Designing a nanobody against a cold-shock protein

The target is a cold-shock protein from unclassified Candidatus Rokubacteria.

Target sequence: MDGQIKFYDESTAWGIILGDDGGLYVVRGTLRSGPPLQVGDRVVFEPRAAPGGPRAAGVQRVASAEVPPKTKE

Starting nanobody, numbered sequentially along the chain: EVQLVESGGGLVQAGGSLRLSCAASGFLSRNYFRTWYRQAPGKEREWVAAISSNGYTTYADSVKGRFTISRDNSKNTVYLQMNSLKPEDTAVYYCNVIQLPSSGRLESYWGQGTQVTVSS

This is the structural model for those sequences.
């Protein structure tokens, strides 16, 4: 799923993604490479149900017109 | 532990206005995301508006231009100003906070909700 970062706190490494489905998803952690997630960044992620509400897994910043490379298998 | 209490709901005619309040008590961390949600009968709960601890605001498309989220940090309260109300805005409105305190555990707290009914 694609979405956009609406809130991200670098000091605690968590934030909120507005998914293209209109849902809000919690993201935790930082990207493996590149600059930290910032408000306004376009991202791709896997939605996951979680006890504390919907979560975003496997978050990657989207590059224009290209398929983002995966960093793990 | 955080407790959230909504107030300001009621019955209003279409085109009218209401202001909802969500007072927080207990410990709020410095970094939080406070959201208004709503749930109409037979529908899933949907987010409406949100404000972050650094003041960033965002709105669902269905309410953009009509609703305004704001906060008063001295009272630990967020507000939802709802203008140009329509019958489809009828729902129970809930406030929520998501925060990550120093314990490292992500916390989510909900209020009990306040009913908004918009008559045609």
């Amino acid at each position: 799923m694609d979405g956009q970062i609406k809130f991200y706190d670098e000091s605690t490494a968590w934030g909120i993604i507005l998914g293209d489905d209109g849902g809000l998803y919690v993201v935790r952690g930082t990207l493996r490479s590149g600059p930290p997630l910032q408000v306004g960044d376009r991202v791709v992620f896997e939605p996951r149900a979680a006890p504390g509400g919907p979560r975003a897994a496997g978050v990657q910043r989207v590059a224009s017109a290209e398929v983002p490379p995966k960093t793990k298998e | 532990e955080v407790q959230l209490v909504e107030s300001g709901g009621g019955l209003v005619q279409a085109g009218g206005s209401l202001r909802l309040s969500c007072a927080a008590s207990g410990f709020l961390s410095r970094n939080y995301f406070r959201t208004w949600y709503r749930q109409a009968p037979g529908k899933e709960r949907e987010w409406v508006a949100a404000i972050s601890s650094n003041g960033y605001t965002t709105y669902a498309d269905s309410v953009k231009g009509r609703f305004t989220i704001s906060r008063d940090n001295s009272k630990n309260t967020v507000y939802l100003q709802m203008n140009s109300l329509k019958p489809e805005d009828t729902a129970v409105y809930y406030c929520n906070v998501i925060q990550l305190p120093s314990s490292g555990r992500l916390e989510s707290y909900w209020g009990q909700g306040t009913q908004v009914t918009v008559s045609s």

Nothing here is measured in a lab: the structures are computed, and every outcome is a prediction drawn from them.

The first mutant is Y32H/L106Y, and predicted binding is reduced. In the starting nanobody, Tyr32 in CDR1 grazes the target's Phe7 and Trp14, while Leu106 in CDR3 rests against the target's Trp14 and Val26. The model cannot place the mutant reliably. Tyrosine may be too bulky at 106, though either swap could be responsible. The starting sequence remains the working design.

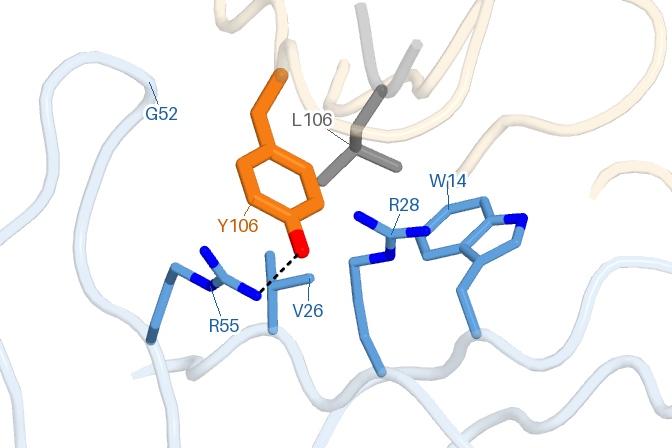
L106Y, with the old side chain in gray, the new one in orange, and target residues including Trp14 and Val26 in blue. Only one of the repeated predictions is pictured each time, with dashes for its possible hydrogen bonds; the text counts only contacts that most of the models share.

With F33W/T35E/L100T, predicted affinity falls. The binder's Phe33, in CDR1, lies against the target's Phe7 and Ile16, nearby Thr35 skims target Leu24, and Leu100 in CDR3 meets target Thr12 and Trp14. The new pose is uncertain, but a larger ring or a charge beside these nonpolar residues could be costly. The swaps are dropped.

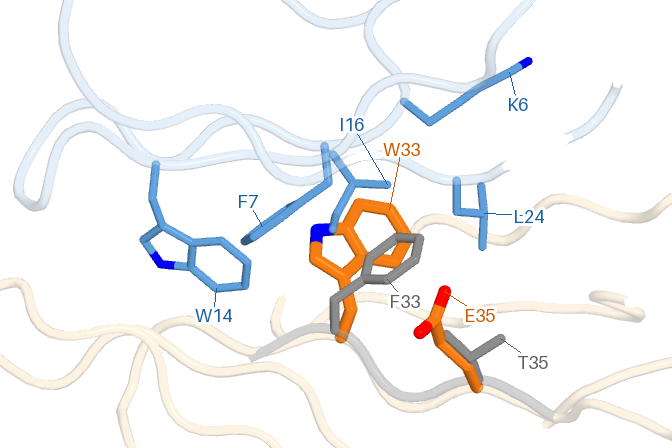
F33W/T35E laid onto the earlier design's pose, near target Phe7, Ile16 and Leu24.

Y56R/S102R is predicted to be helpful and becomes the working design. Neither original residue has a lasting contact with the target. The new Arg56 in CDR2 just reaches the target's Val39, and Arg102 in CDR3 finds no regular partner, so the contacts do little to explain the gain.

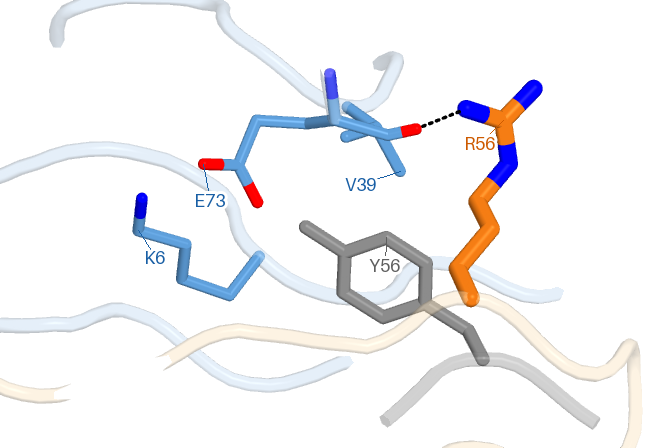
Y56R with target Lys6, Val39 and Glu73.

Next comes Y32W/L106T, and predicted affinity rises. The binder's Trp32 brushes the target's Phe7 and Trp14 as tyrosine did, and the smaller Thr106 still sits against target Trp14 and Val26. The differences lie elsewhere: binder Asn31 picks up target Trp14, and binder Phe33 adds target Lys6 and Leu24, while framework Trp47 loses that leucine. The pair may let CDR1 settle closer to the target. Both swaps are kept.

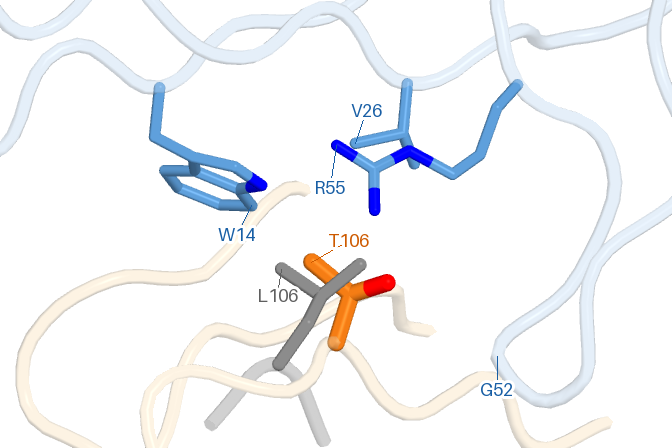
L106T with target Trp14, Val26 and Arg55.

F33Y/S52F has a strongly negative predicted effect and is discarded. In the working design, Phe33 nestles among the target's Lys6, Phe7, Ile16 and Leu24, and Ser52 in CDR2 touches the same Phe7. No dependable pose emerges for the mutant. An added hydroxyl at 33 or a whole ring at 52 could crowd this largely nonpolar patch.

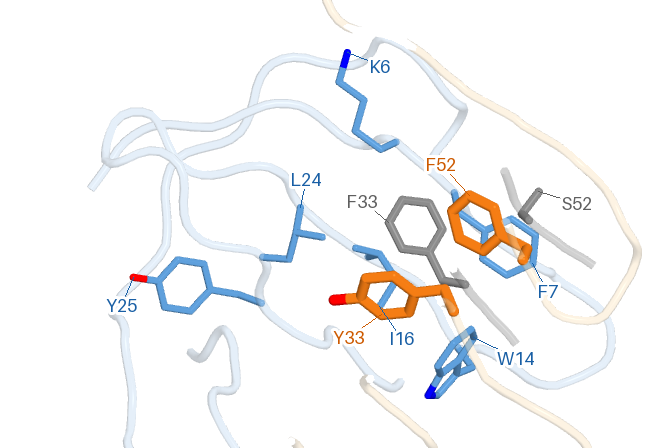
F33Y/S52F with target Lys6, Phe7, Ile16 and Leu24.

The mutant S53D/L100V/G104R is much less likely to bind, by the model. Beforehand, Ser53 in CDR2 grazes target Phe7, binder Leu100 leans on target Trp14 and Arg28, and the backbone of Gly104 in CDR3 hydrogen bonds to that arginine. Glycine allows backbone shapes that other residues resist, so replacing it might disturb this bond, but the mutant's placement is too uncertain to tell. The working design stands.

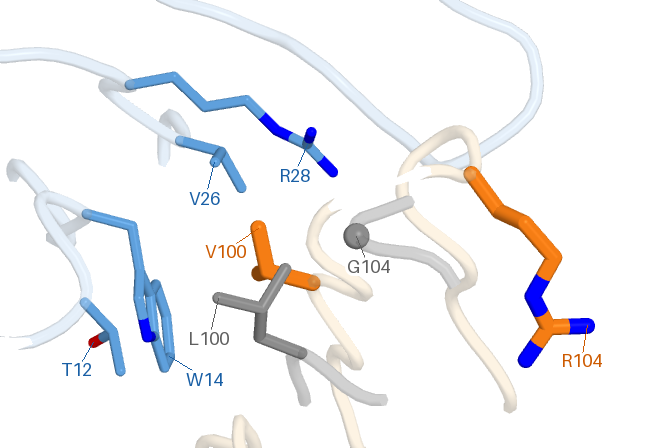
L100V/G104R with target Trp14 and Arg28.

For N31S/S52F/I98V, predicted affinity falls steeply, and nothing is kept. The swaps remove the binder's Asn31 from beside target Trp14, its Ser52 from target Phe7, and its CDR3 residue Ile98 from target Trp14, Ile16 and Leu24. The model finds no convincing arrangement afterward. Phe52 now features in two large losses, which makes it a suspect, although shortening Ile98 could also leave a gap.

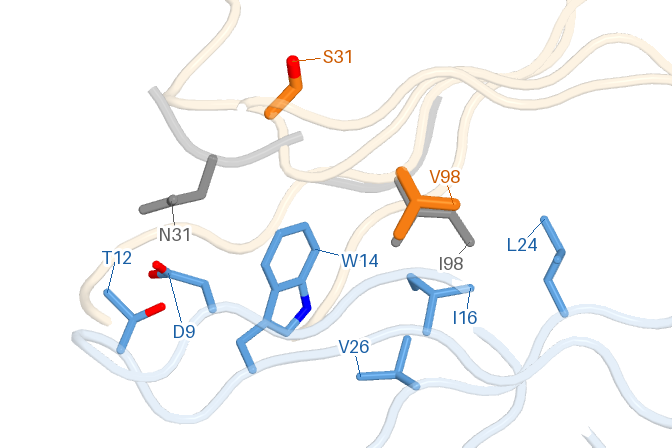
I98V and N31S laid onto the earlier design's pose, near target Trp14, Ile16 and Leu24.

S52D/L100D is predicted to be harmful and is set aside. The binder's Asp52 still touches target Phe7, while Asp100 keeps target Trp14 and forms a salt bridge with target Arg28. Binder Asn31 gains contact with target Phe7 and a hydrogen bond to target Thr12, but binder Thr106 loses target Val26. Stripping water from charged groups beside aromatic rings may cost more than the new bonds repay.

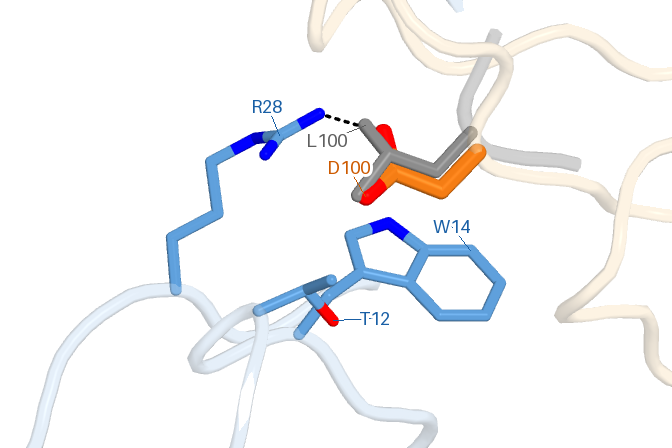
L100D with target Thr12, Trp14 and Arg28.

With F33L/R56N, predicted binding is greatly reduced. The working design has Phe33 in its cluster around target Phe7, and Arg56 resting on target Val39, whereas the mutant cannot be positioned with confidence. Leucine is nonpolar too, but it may not fill the space of a flat ring, and the shorter Asn56 could share the blame. Neither swap is retained.

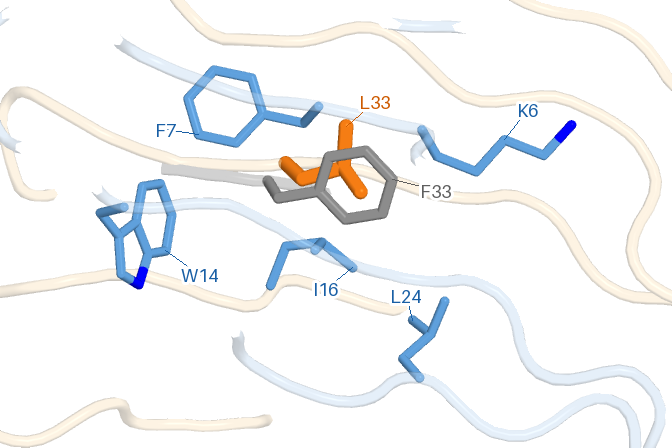
F33L with target Lys6, Phe7, Ile16 and Leu24.

The predicted effect of F33W/L100P is strongly negative, so the working design holds. There is no trustworthy pose to inspect. Tryptophan may overfill the site that the binder's Phe33 occupies, while proline could bend CDR3 and forfeit Leu100's contacts with the target's Trp14 and Arg28.

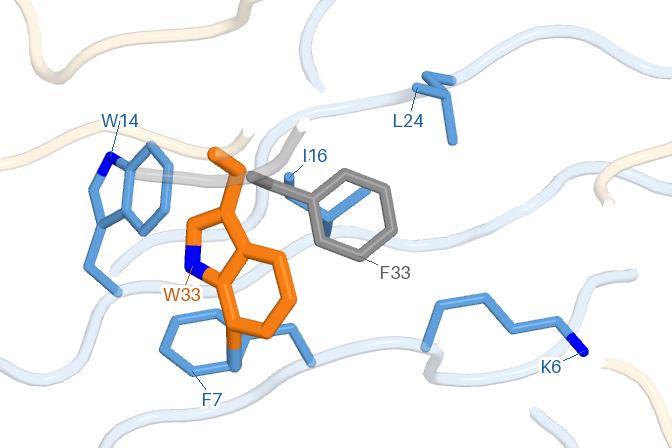
F33W with target Phe7, Trp14, Ile16 and Leu24.

T35L/G104L/S108T is predicted to be very harmful and is also dropped. Before the swaps, binder Thr35 sits against target Leu24, Gly104 makes its backbone bond to target Arg28, and Ser108 in CDR3 skims target Gly52. The mutant's pose is unresolved. A second large loss involving Gly104 fits a need for glycine there, though leucine might equally crowd position 35.

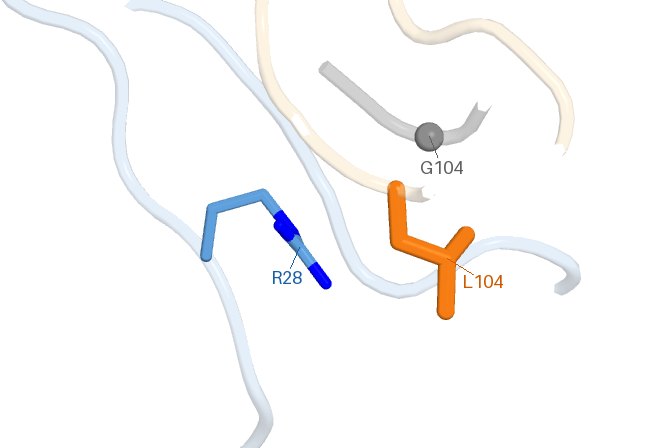
G104L with target Arg28.

N31S/L100K leaves predicted binding essentially unchanged. The binder's Ser31 keeps asparagine's contact with target Trp14 and adds hydrogen bonds to it and to target Asp9. Binder Lys100 also stays on Trp14, but loses target Arg28, and Gly104's bond to that arginine disappears. Gains in one loop may offset losses in the other. The swaps are not carried forward.

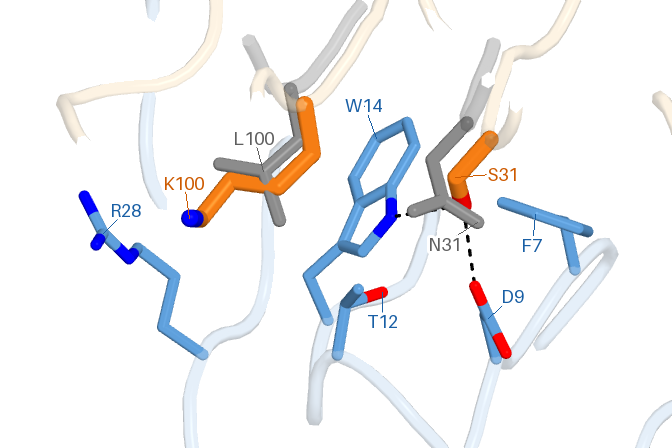
N31S/L100K with target Asp9, Trp14 and Arg28.

Predicted affinity falls with L100I/R105M, and the pair is left behind. The binder's Ile100 meets target Trp14 and Arg28 as leucine did, and Met105 in CDR3 takes over arginine's contact with target Pro51. Binder Thr106 even gains target Gly52. These contacts do not account for the decline.

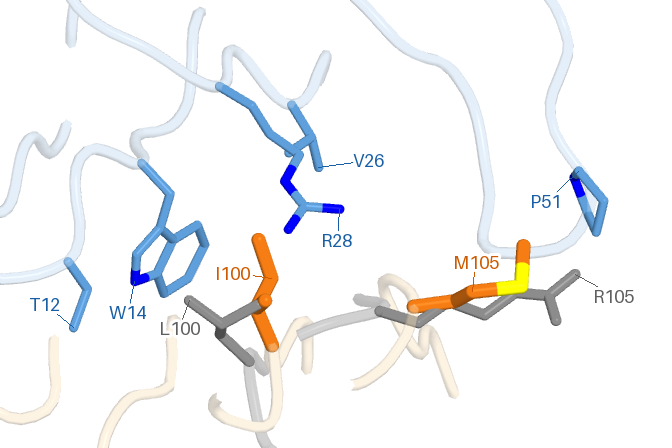
L100I/R105M with target Trp14, Arg28 and Pro51.

W32Y/S52N makes the nanobody less likely to bind, by the model. The restored Tyr32 grazes target Phe7 and Trp14 much as tryptophan does, and binder Asn52 stays against that Phe7. However, framework Tyr37 loses its hydrogen bond to the backbone of target Gly22, perhaps because the nanobody shifts a little. The working design keeps Trp32 and Ser52.

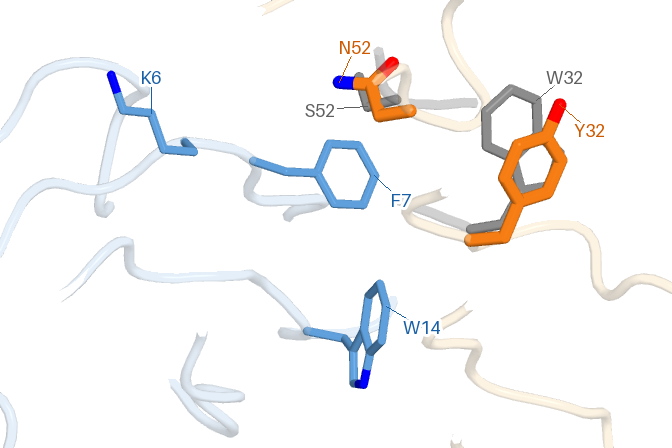
W32Y/S52N with target Lys6, Phe7 and Trp14.

With R30S/P101L/R105E, predicted binding is improved, and all three swaps join the working design. Positions 30 in CDR1 and 101 in CDR3 have no persistent target contact before or after, and Glu105 gives up arginine's contact with target Pro51. Meanwhile, the target's Lys6 trades binder Thr58 for binder Trp47. The contacts offer no clear reason for the gain.

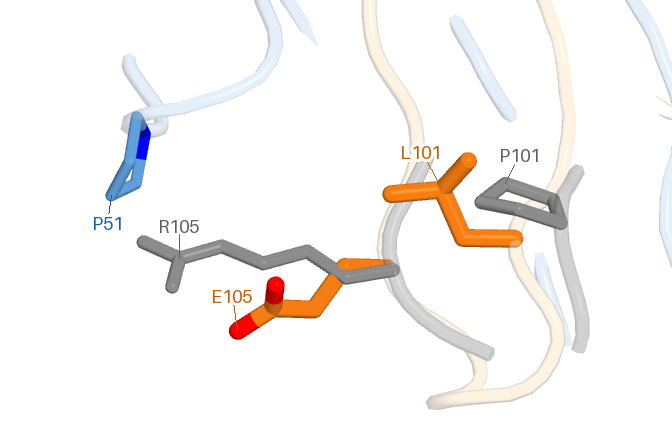
R105E and P101L with target Pro51.

N31E/T35V has a negative predicted effect and is not adopted. The binder's Glu31 keeps target Trp14, hydrogen bonds to it and also reaches target Thr12, but it brings a negative charge close to target Asp9. Binder Val35 touches target Leu24 as threonine did. In the framework, Tyr37 loses its bond to target Gly22 and Trp47 leaves target Lys6. Charge repulsion is a plausible cause, though the swaps are not tested apart.

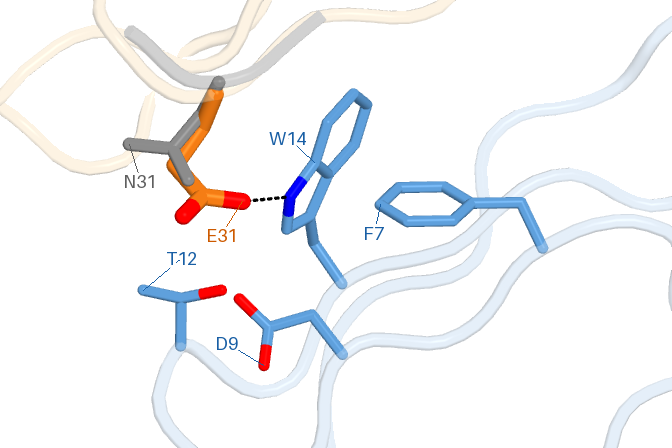
N31E with target Asp9, Thr12 and Trp14.

For T106V/S108N, predicted affinity rises, and both swaps are kept. The binder's Val106 retains threonine's contact with target Val26 and adds target Arg55. Binder Asn108 lightly touches target Gly52, as serine did, and now Gly53 as well, while binder Thr58 regains target Lys6. Valine has threonine's shape with a methyl in place of the hydroxyl, which may better suit its nonpolar neighbor on the target.

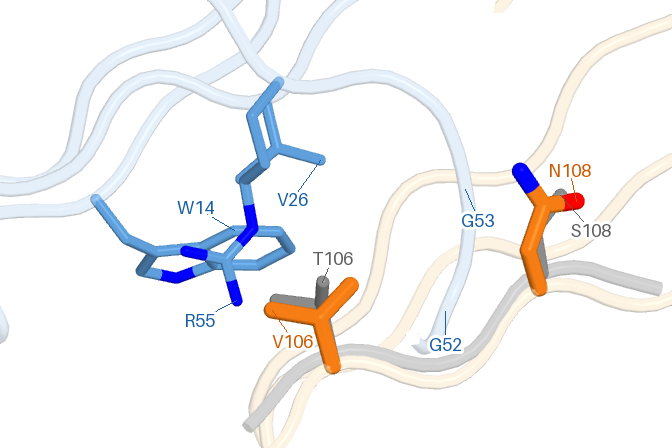
T106V/S108N with target Val26, Gly52, Gly53 and Arg55.

This working design is the best overall. It carries R30S/Y32W/Y56R/P101L/S102R/R105E/L106V/S108N, its interface is modelled with confidence, and its predicted binding is greatly improved over the start.

Final sequence: EVQLVESGGGLVQAGGSLRLSCAASGFLSSNWFRTWYRQAPGKEREWVAAISSNGRTTYADSVKGRFTISRDNSKNTVYLQMNSLKPEDTAVYYCNVIQLLRSGEVENYWGQGTQVTVSS

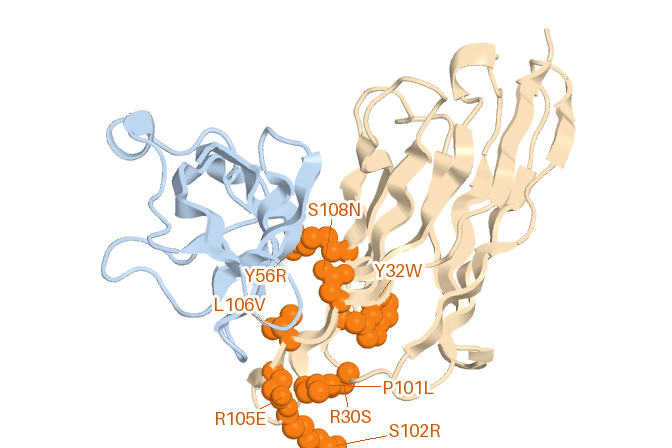
The whole final complex, with the target in pale blue, the binder in pale orange and the side chains that differ from the start as orange spheres.

The predictions favor a binder that covers the exposed nonpolar side chains of the target's strands with closely fitting ones of its own. That means phenylalanine at 33 against target Lys6, Phe7, Ile16 and Leu24, isoleucine at 98 against target Ile16 and Leu24, leucine at 100 on target Trp14, and a compact valine at 106 by target Val26 and Arg55. Around these, they favor small, neutral residues at binder positions 31, 35 and 52. The binder's Gly104 and Tyr37 supply hydrogen bonds to target Arg28 and Gly22, and its Trp47, Arg56 and Thr58 complete the contact surface.

Because the swaps always come in groups, the warnings are inferences. The predictions argue against replacing the binder's Phe33 or Gly104, putting a ring at 52 or 106, and placing acidic side chains beside the target's Asp9 or against its aromatic rings. They favor preserving the snug nonpolar fit over adding a salt bridge or hydrogen bond at its expense.